Sequence changes in a minibinder designed against a bacterial DUF427 domain-containing protein

Target sequence: MQAVFNGTVIAESDDIVMVDGNPYFPRASMHADYFRDSSHTTVCGWKGTARYWDVVVGDQVISNAVWSYESPKPEAEQIRERFAFYRGKGVELS

Starting binder sequence: QDFETLADELIEVLKRAIEKEDQDPDVLQMMEMLLEFLEKMRKKGKPDPGAVEKLRILEKLLERSGGEEEVLEKIRKMLRFFSSQ

Modelled complex:
């Protein structure tokens, strides 16, 4: 599976974990130069706290377009250190 | 209750729910995807059973995460509509 923004492949992996219709990419598959830390977080009762990143490609920025659970609760262990994308903010998955 | 009323009610509660802060991003993404599907279906003016998969996914997400009880209620009404067809 590839994540593409403005014609640039920003992540690519055959090792995808699906959580309720949302694909989660491994950390190693994320092309680090295209991601910038965000201070945004959210809390899910069974997954834990999601941290967020912006997608940055050239001058184009999508704020809070990526999230990950770095310290997931036990029921979400399978997505530890995996990353999901907001679709429809310009990131396309294929 | 008819399809148009059920669809309009669910669209309304989804729009309000999507605007809330501090949401679970998996839930938010599925709500946005369902809203887009429902708006297209409503514009066509007839039920599309392709909604059932999205409705069931979001139902399970909300049951597990808690919250959004109004959205969950309207999802269940729409699922009952499709099961009666």
């Amino acid at each position: 599976m590839q994540a593409v923004f403005n014609g640039t492949v920003i992540a690519e992996s055959d090792d995808i974990v699906m959580v309720d219709g949302n694909p989660y990419f491994p950390r190693a598959s994320m092309h680090a130069d295209y991601f910038r830390d965000s201070s945004h977080t959210t809390v899910c009762g069974w997954k834990g706290t999601a941290r967020y990143w912006d997608v940055v490609v050239g001058d184009q920025v999508i704020s809070n377009a990526v999230w990950s659970y770095e310290s997931p609760k036990p029921e979400a262990e399978q997505i530890r250190e995996r990353f999901a994308f907001y679709r429809g903010k310009g990131v396309e998955l294929s | 209750q008819d399809f148009e009323t059920l669809a309009d009610e669910l669209i309304e509660v989804l729009k309000r729910a999507i605007e809330k802060e501090d949401q679970d991003p998996d839930v938010l993404q599925m709500m946005e995807m369902l809203l887009e599907f429902l708006e297209k279906m409503r514009k066509k003016g007839k039920p599309d059973p392709g909604a059932v998969e999205k409705l069931r996914i979001l139902e399970k997400l909300l049951e597990r995460s808690g919250g959004e009880e109004e959205v969950l209620e309207k999802i269940r009404k729409m699922l009952r509509f499709f099961s009666s067809q």

Each effect described rests on how a prediction rates the interface, so structures and outcomes alike are computed, not measured.

Design 1. The swaps are Q29S and M33V in helix 2, and L62I in helix 3. Q29 hydrogen-bonds to target N22 and the backbone of F85 and R87, and rests on Y86. M33 lies against target R87, while L62 has no stable contact. The design scores above the start and becomes the parent sequence. S29 keeps only the R87 backbone bond, V33 stays on R87, and binder M30, E32 and I57 gain contacts with target N22, G88 and G21, respectively. Shorter side chains may let the helices settle closer.

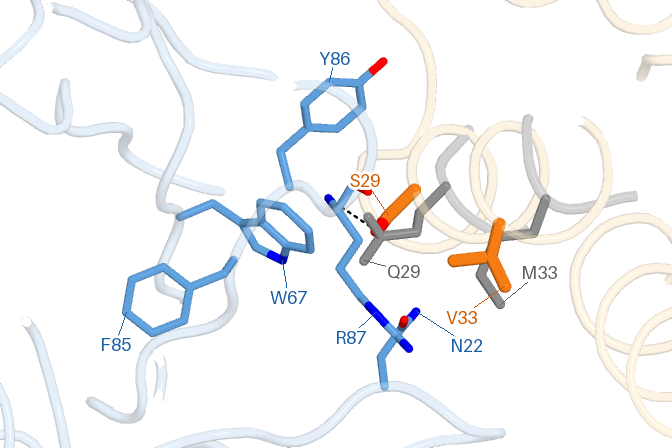
Q29S and M33V near target N22, W67, F85, Y86 and R87, with old side chains gray, new ones orange and target residues blue. Dashes in these pictures mark polar contacts in a single prediction; the description keeps to bonds found in a majority of the models.

Design 2. D26N is paired with A51V, at a helix 3 site with no lasting contact. In helix 2, D26 hydrogen-bonds to target N22 and Y24, touches W67 and forms a salt bridge with K47. The pair ranks lower than the parent sequence, which stands. No reliable pose is predicted. Asparagine has aspartate's shape without its charge, so losing the K47 pairing is a plausible cause.

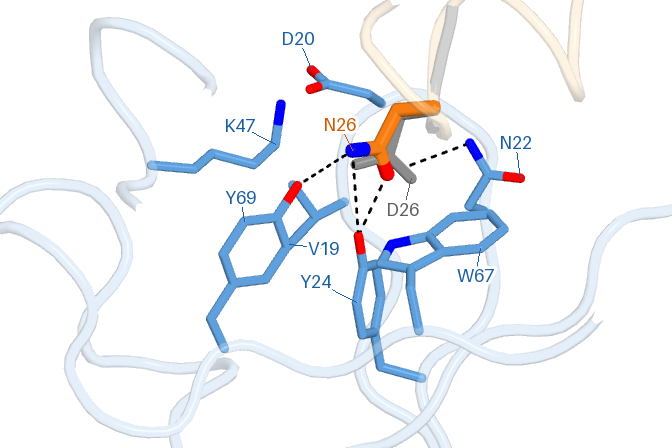
D26N among target V19, D20, N22, Y24, K47, W67 and Y69.

Design 3. This design combines I18M, D26I and E32I. I18 in helix 1 grazes target Y86, D26 holds its polar network, and E32 in helix 2 hydrogen-bonds to Y86 and touches G88. It scores far below the parent sequence and is dropped. Its placement is uncertain. Isoleucine at 26 offers neither charge nor side-chain hydrogen bonds, which may outweigh the other swaps.

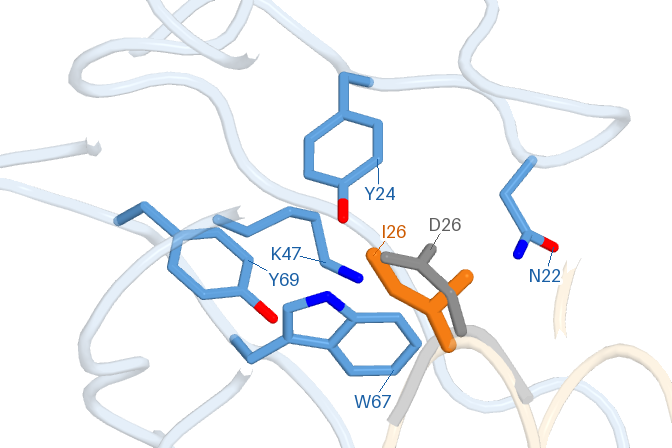
D26I laid onto the parent pose, beside target N22, Y24, K47, W67 and Y69.

Design 4. I18L, M30F and E32Y alter the residue skimming target Y86 and two helix 2 residues, M30 on target N22 and E32 on Y86 and G88. The ranking is essentially unchanged, and the parent sequence stays. F30 only brushes target G21, N22 and R87, Y32 retains G88 without the Y86 hydrogen bond, and binder S29 gains target W67. The aromatic rings apparently find little extra surface to bury.

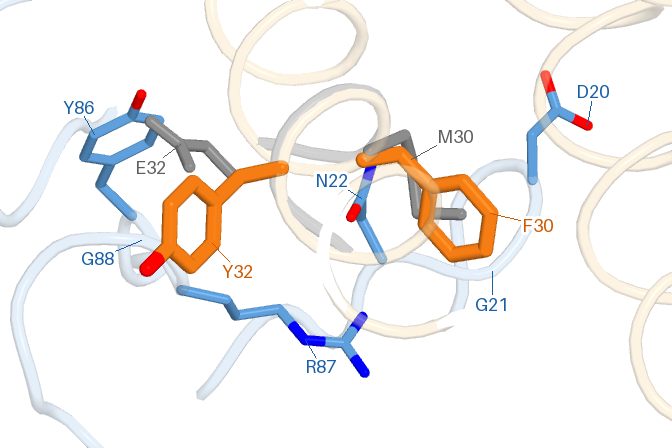
E32Y and M30F near target D20, G21, N22, Y86, R87 and G88.

Design 5. D26K and R64D reverse two charges, one paired with target K47 and the other on a helix 3 residue lying against target W46. The result ranks far lower and is discarded. The prediction finds no dependable pose. Lysine at 26 would probably repel K47, and a short aspartate at 64 may cover W46 poorly.

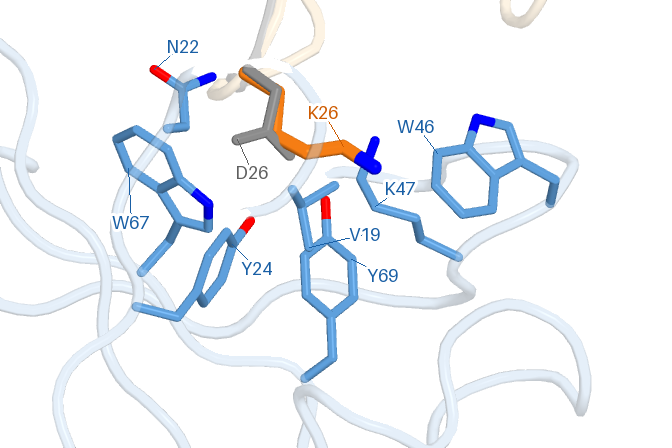
D26K laid onto the parent pose, with target V19, N22, Y24, W46, K47, W67 and Y69.

Design 6. The swaps are D24I and S65M. D24, in the loop before helix 2, touches target C44 and makes a second salt bridge to K47, while S65 in helix 3 skims C44 and W46. This design scores far below the parent sequence and is not kept. It cannot be placed with confidence. Removing an acid from K47 is a likely cause, although methionine could also crowd the surface.

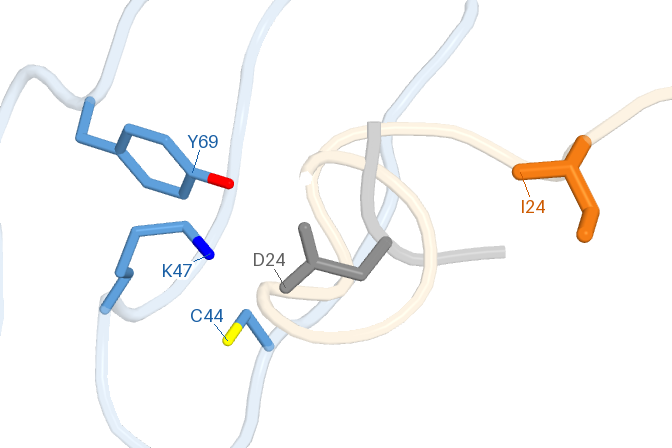
D24I laid onto the parent pose, next to target C44, K47 and Y69.

Design 7. E21P changes a loop residue with no persistent contact, and L28G removes a helix 2 side chain resting on target Y86. Together they rank higher and form the new parent sequence. The P21 backbone hydrogen-bonds to target H40, G28 only grazes Y86, and binder S29 gains target W67 and R87. Binder M30 and E32 lose contacts. Proline may stiffen the loop, and glycine may allow a closer approach.

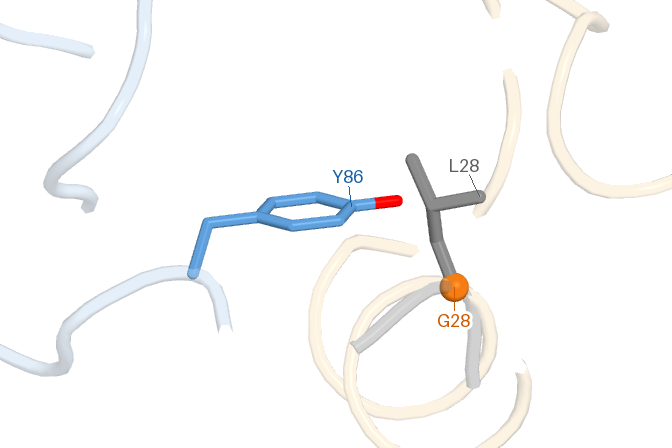
L28G beside target Y86.

Design 8. E32A, K40E and S65A are tested together. E32 now only skims target Y86, R87 and G88, K40 in helix 2 has no stable partner, and S65 brushes target C44, W46 and K47. The design scores above the parent sequence and replaces it. A32 lightly touches R87 and G88, and A65 grazes W46. Contacts do not explain the gain, though alanine's preference for helices may contribute.

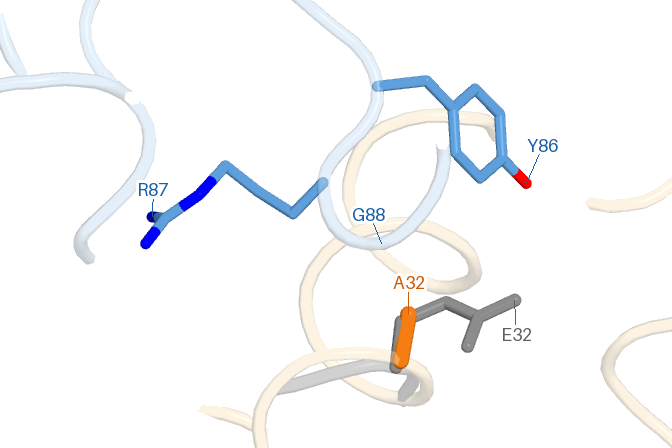
E32A near target Y86, R87 and G88.

Design 9. Q23I changes a loop residue grazing target T42 and Y52, and K43A a helix 2 residue with no steady contact. The design scores level with the parent sequence, which is retained. I23 adds a faint touch on target Y86, while binder D24 loses target C44. Position 23 seems too peripheral for a hydrophobic side chain to help.

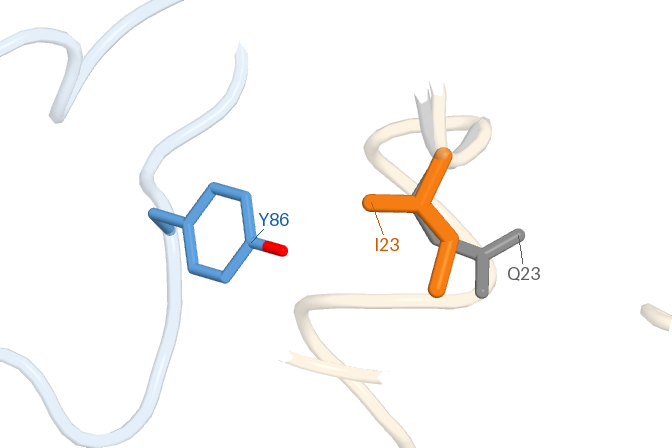
Q23I beside target Y86.

Design 10. V33I, L61S and R64L replace residues lying on target R87, D20 and W46, respectively, with L61 in helix 3. The rank holds roughly steady, and the swaps are not adopted. All three contacts persist, and S61 adds a hydrogen bond to target D20. Binder S29 bonds to target N22, but binder K60 loses its salt bridge to D20 and binder D26 moves near that acid. Gains and losses may cancel.

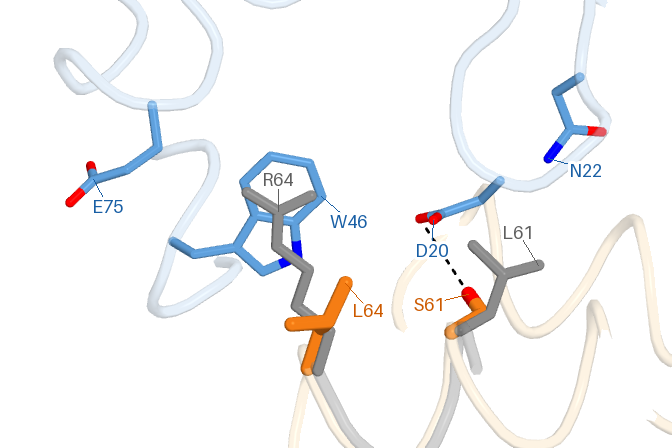
R64L and L61S near target D20, N22, W46 and E75.

Design 11. P25V accompanies A32E and L61K. P25 begins helix 2 against the rings of target Y52, W67 and Y86. A32 skims target R87 and G88, and L61 touches D20. The combination ranks far lower and is set aside. No trustworthy pose emerges. Valine may fit the aromatic patch less well than proline's compact ring, but L61K could also be responsible. Glutamate at 32 is present in earlier parents.

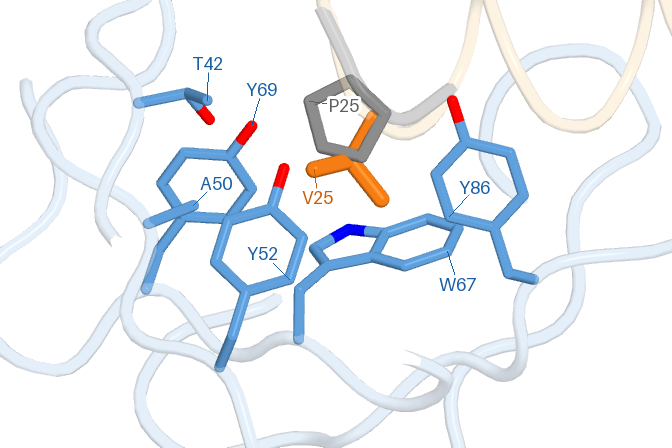
P25V laid onto the parent pose, among target T42, A50, Y52, W67, Y69 and Y86.

Design 12. L61K is combined with P21S and Q23T, altering the residues at target D20, at H40, and near T42 and Y52. The design scores far below the parent sequence and goes no further. The loop keeps these contacts, and K61 forms a salt bridge and a hydrogen bond with D20. Binder D24 bonds to target Y69, but binder D26 shifts toward D20, losing its packing on N22 and Y24 and its backbone bond to N22. That disturbance, or a looser loop, may outweigh the new bonds.

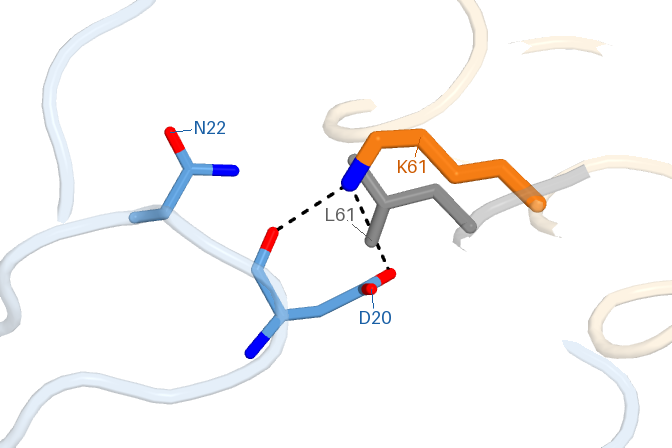
L61K beside target D20 and N22.

Design 13. The swaps are Q23A, M30I and K60F. Q23 brushes target T42 and Y52, M30 grazes D20, G21 and N22, and K60 in helix 3 pairs with D20. The design ranks lower, leaving the parent sequence in place. I30 settles onto G21 and N22, but F60 has no stable contact, and binder D26 trades packing on N22 and Y24 for D20 and K47. The D26 shift may matter more than the lost K60 salt bridge, which design 10 sheds at no net cost.

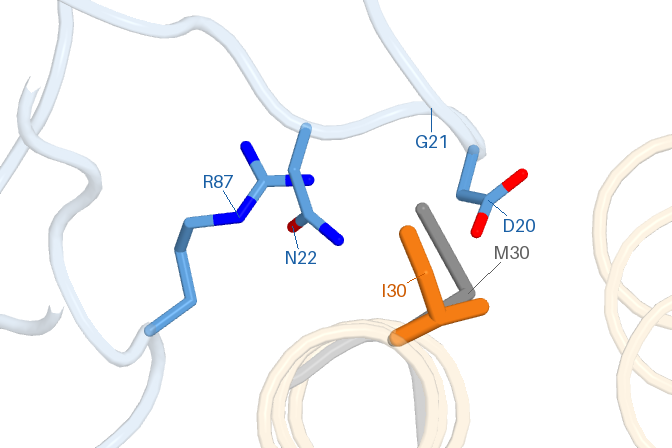
M30I near target D20, G21, N22 and R87.

Design 14. D22N, Q23N and R64Q alter two loop residues that skim target T42, with Q23 also near Y52, and the arginine on target W46. The design scores below the parent sequence and is not carried forward. The same contacts remain, so they do not account for the drop. Glutamine may suit the tryptophan ring less well than arginine or leucine.

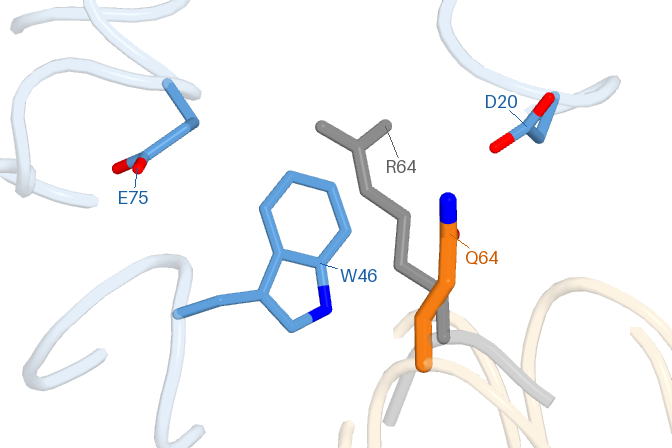
R64Q near target D20, W46 and E75.

Design 15. D24A removes the acid touching target C44 and K47, and V33M restores the starting residue against R87. The pair ranks far lower and is abandoned. Its pose is unresolved. Since the starting design accommodates M33, this result and design 6 both point toward the loss of D24.

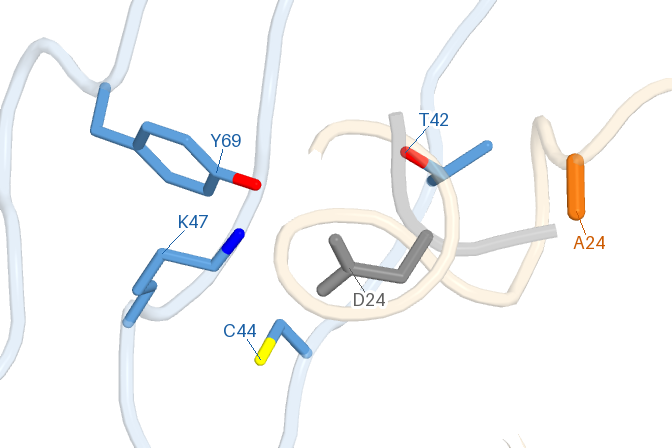
D24A laid onto the parent pose, with target T42, C44, K47 and Y69.

Design 16. E4L in helix 1 and M31A in helix 2 change residues without lasting contacts, while L61A shortens the side chain on target D20. The design scores far above the parent sequence and succeeds it. A61 still touches D20, and binder S29 hydrogen-bonds to target N22. Binder K60 leaves D20 as binder D26 approaches it. Design 10 shows these same shifts without a gain, so contacts alone give no explanation. Alanine's small size or changes within the binder's fold may help.

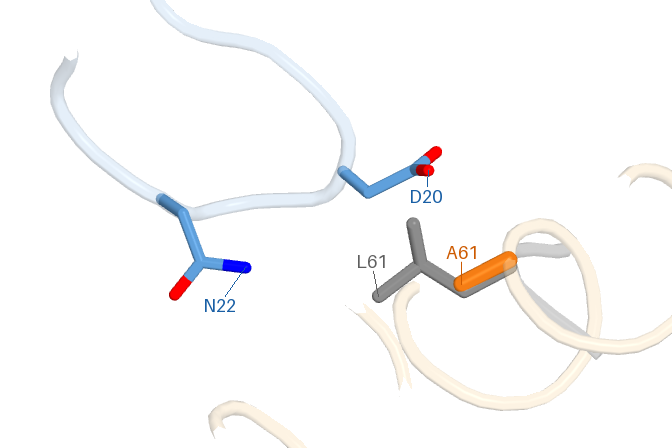
L61A beside target D20 and N22.

Design 17. D26N is combined with M30E and A32V. D26 bonds to target N22, Y24 and K47 and lies near the like-charged D20. M30 rests on target G21 and N22, and A32 skims R87 and G88. The design ranks lower, and the parent sequence is kept. N26 hydrogen-bonds to target V19, N22 and Y24, E30 bonds to N22, and V32 meets R87. Binder R64 pairs with target D20, which binder I57 leaves. These additions apparently cannot make up for the missing salt bridge from position 26 to K47.

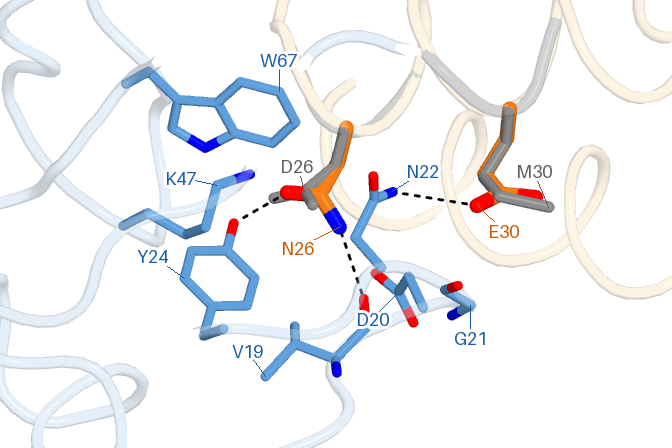
D26N and M30E among target V19, D20, G21, N22, Y24, K47 and W67.

Design 16 ranks highest overall, far above the start, with a confidently predicted interface. It carries E4L, E21P, L28G, Q29S, M31A, E32A, M33V, K40E, L61A, L62I and S65A.

Final binder sequence: QDFLTLADELIEVLKRAIEKPDQDPDVGSMAAVLLEFLEEMRKKGKPDPGAVEKLRILEKAIERAGGEEEVLEKIRKMLRFFSSQ

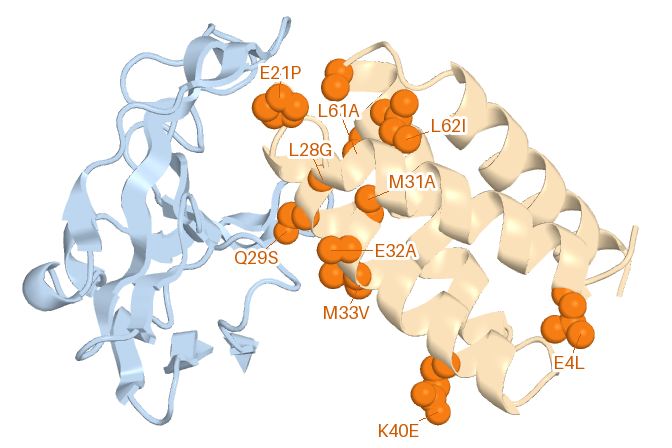
The final complex, with the target pale blue, the binder pale orange and side chains that differ from the start as orange spheres.

The predictions favor a binder whose interface centers on positions 24 to 26. Aspartates at 24 and 26 both pair with target K47, D26 also hydrogen-bonds to N22 and Y24, and P25 sits against Y52, W67 and Y86. Around them, the favored set is proline at 21 near target H40, a small polar side chain at 29 for N22 and the R87 backbone, and small residues at 28, 32, 61 and 65. Nonpolar residues at 30, 33 and 57 cover target G21, R87 and D20, respectively, and arginine or perhaps leucine at 64 covers W46. Because swaps come in groups, these individual preferences are inferences. The predictions argue against removing either aspartate, replacing P25 or placing lysine at 61, and against adding peripheral contacts at the expense of the D26 network.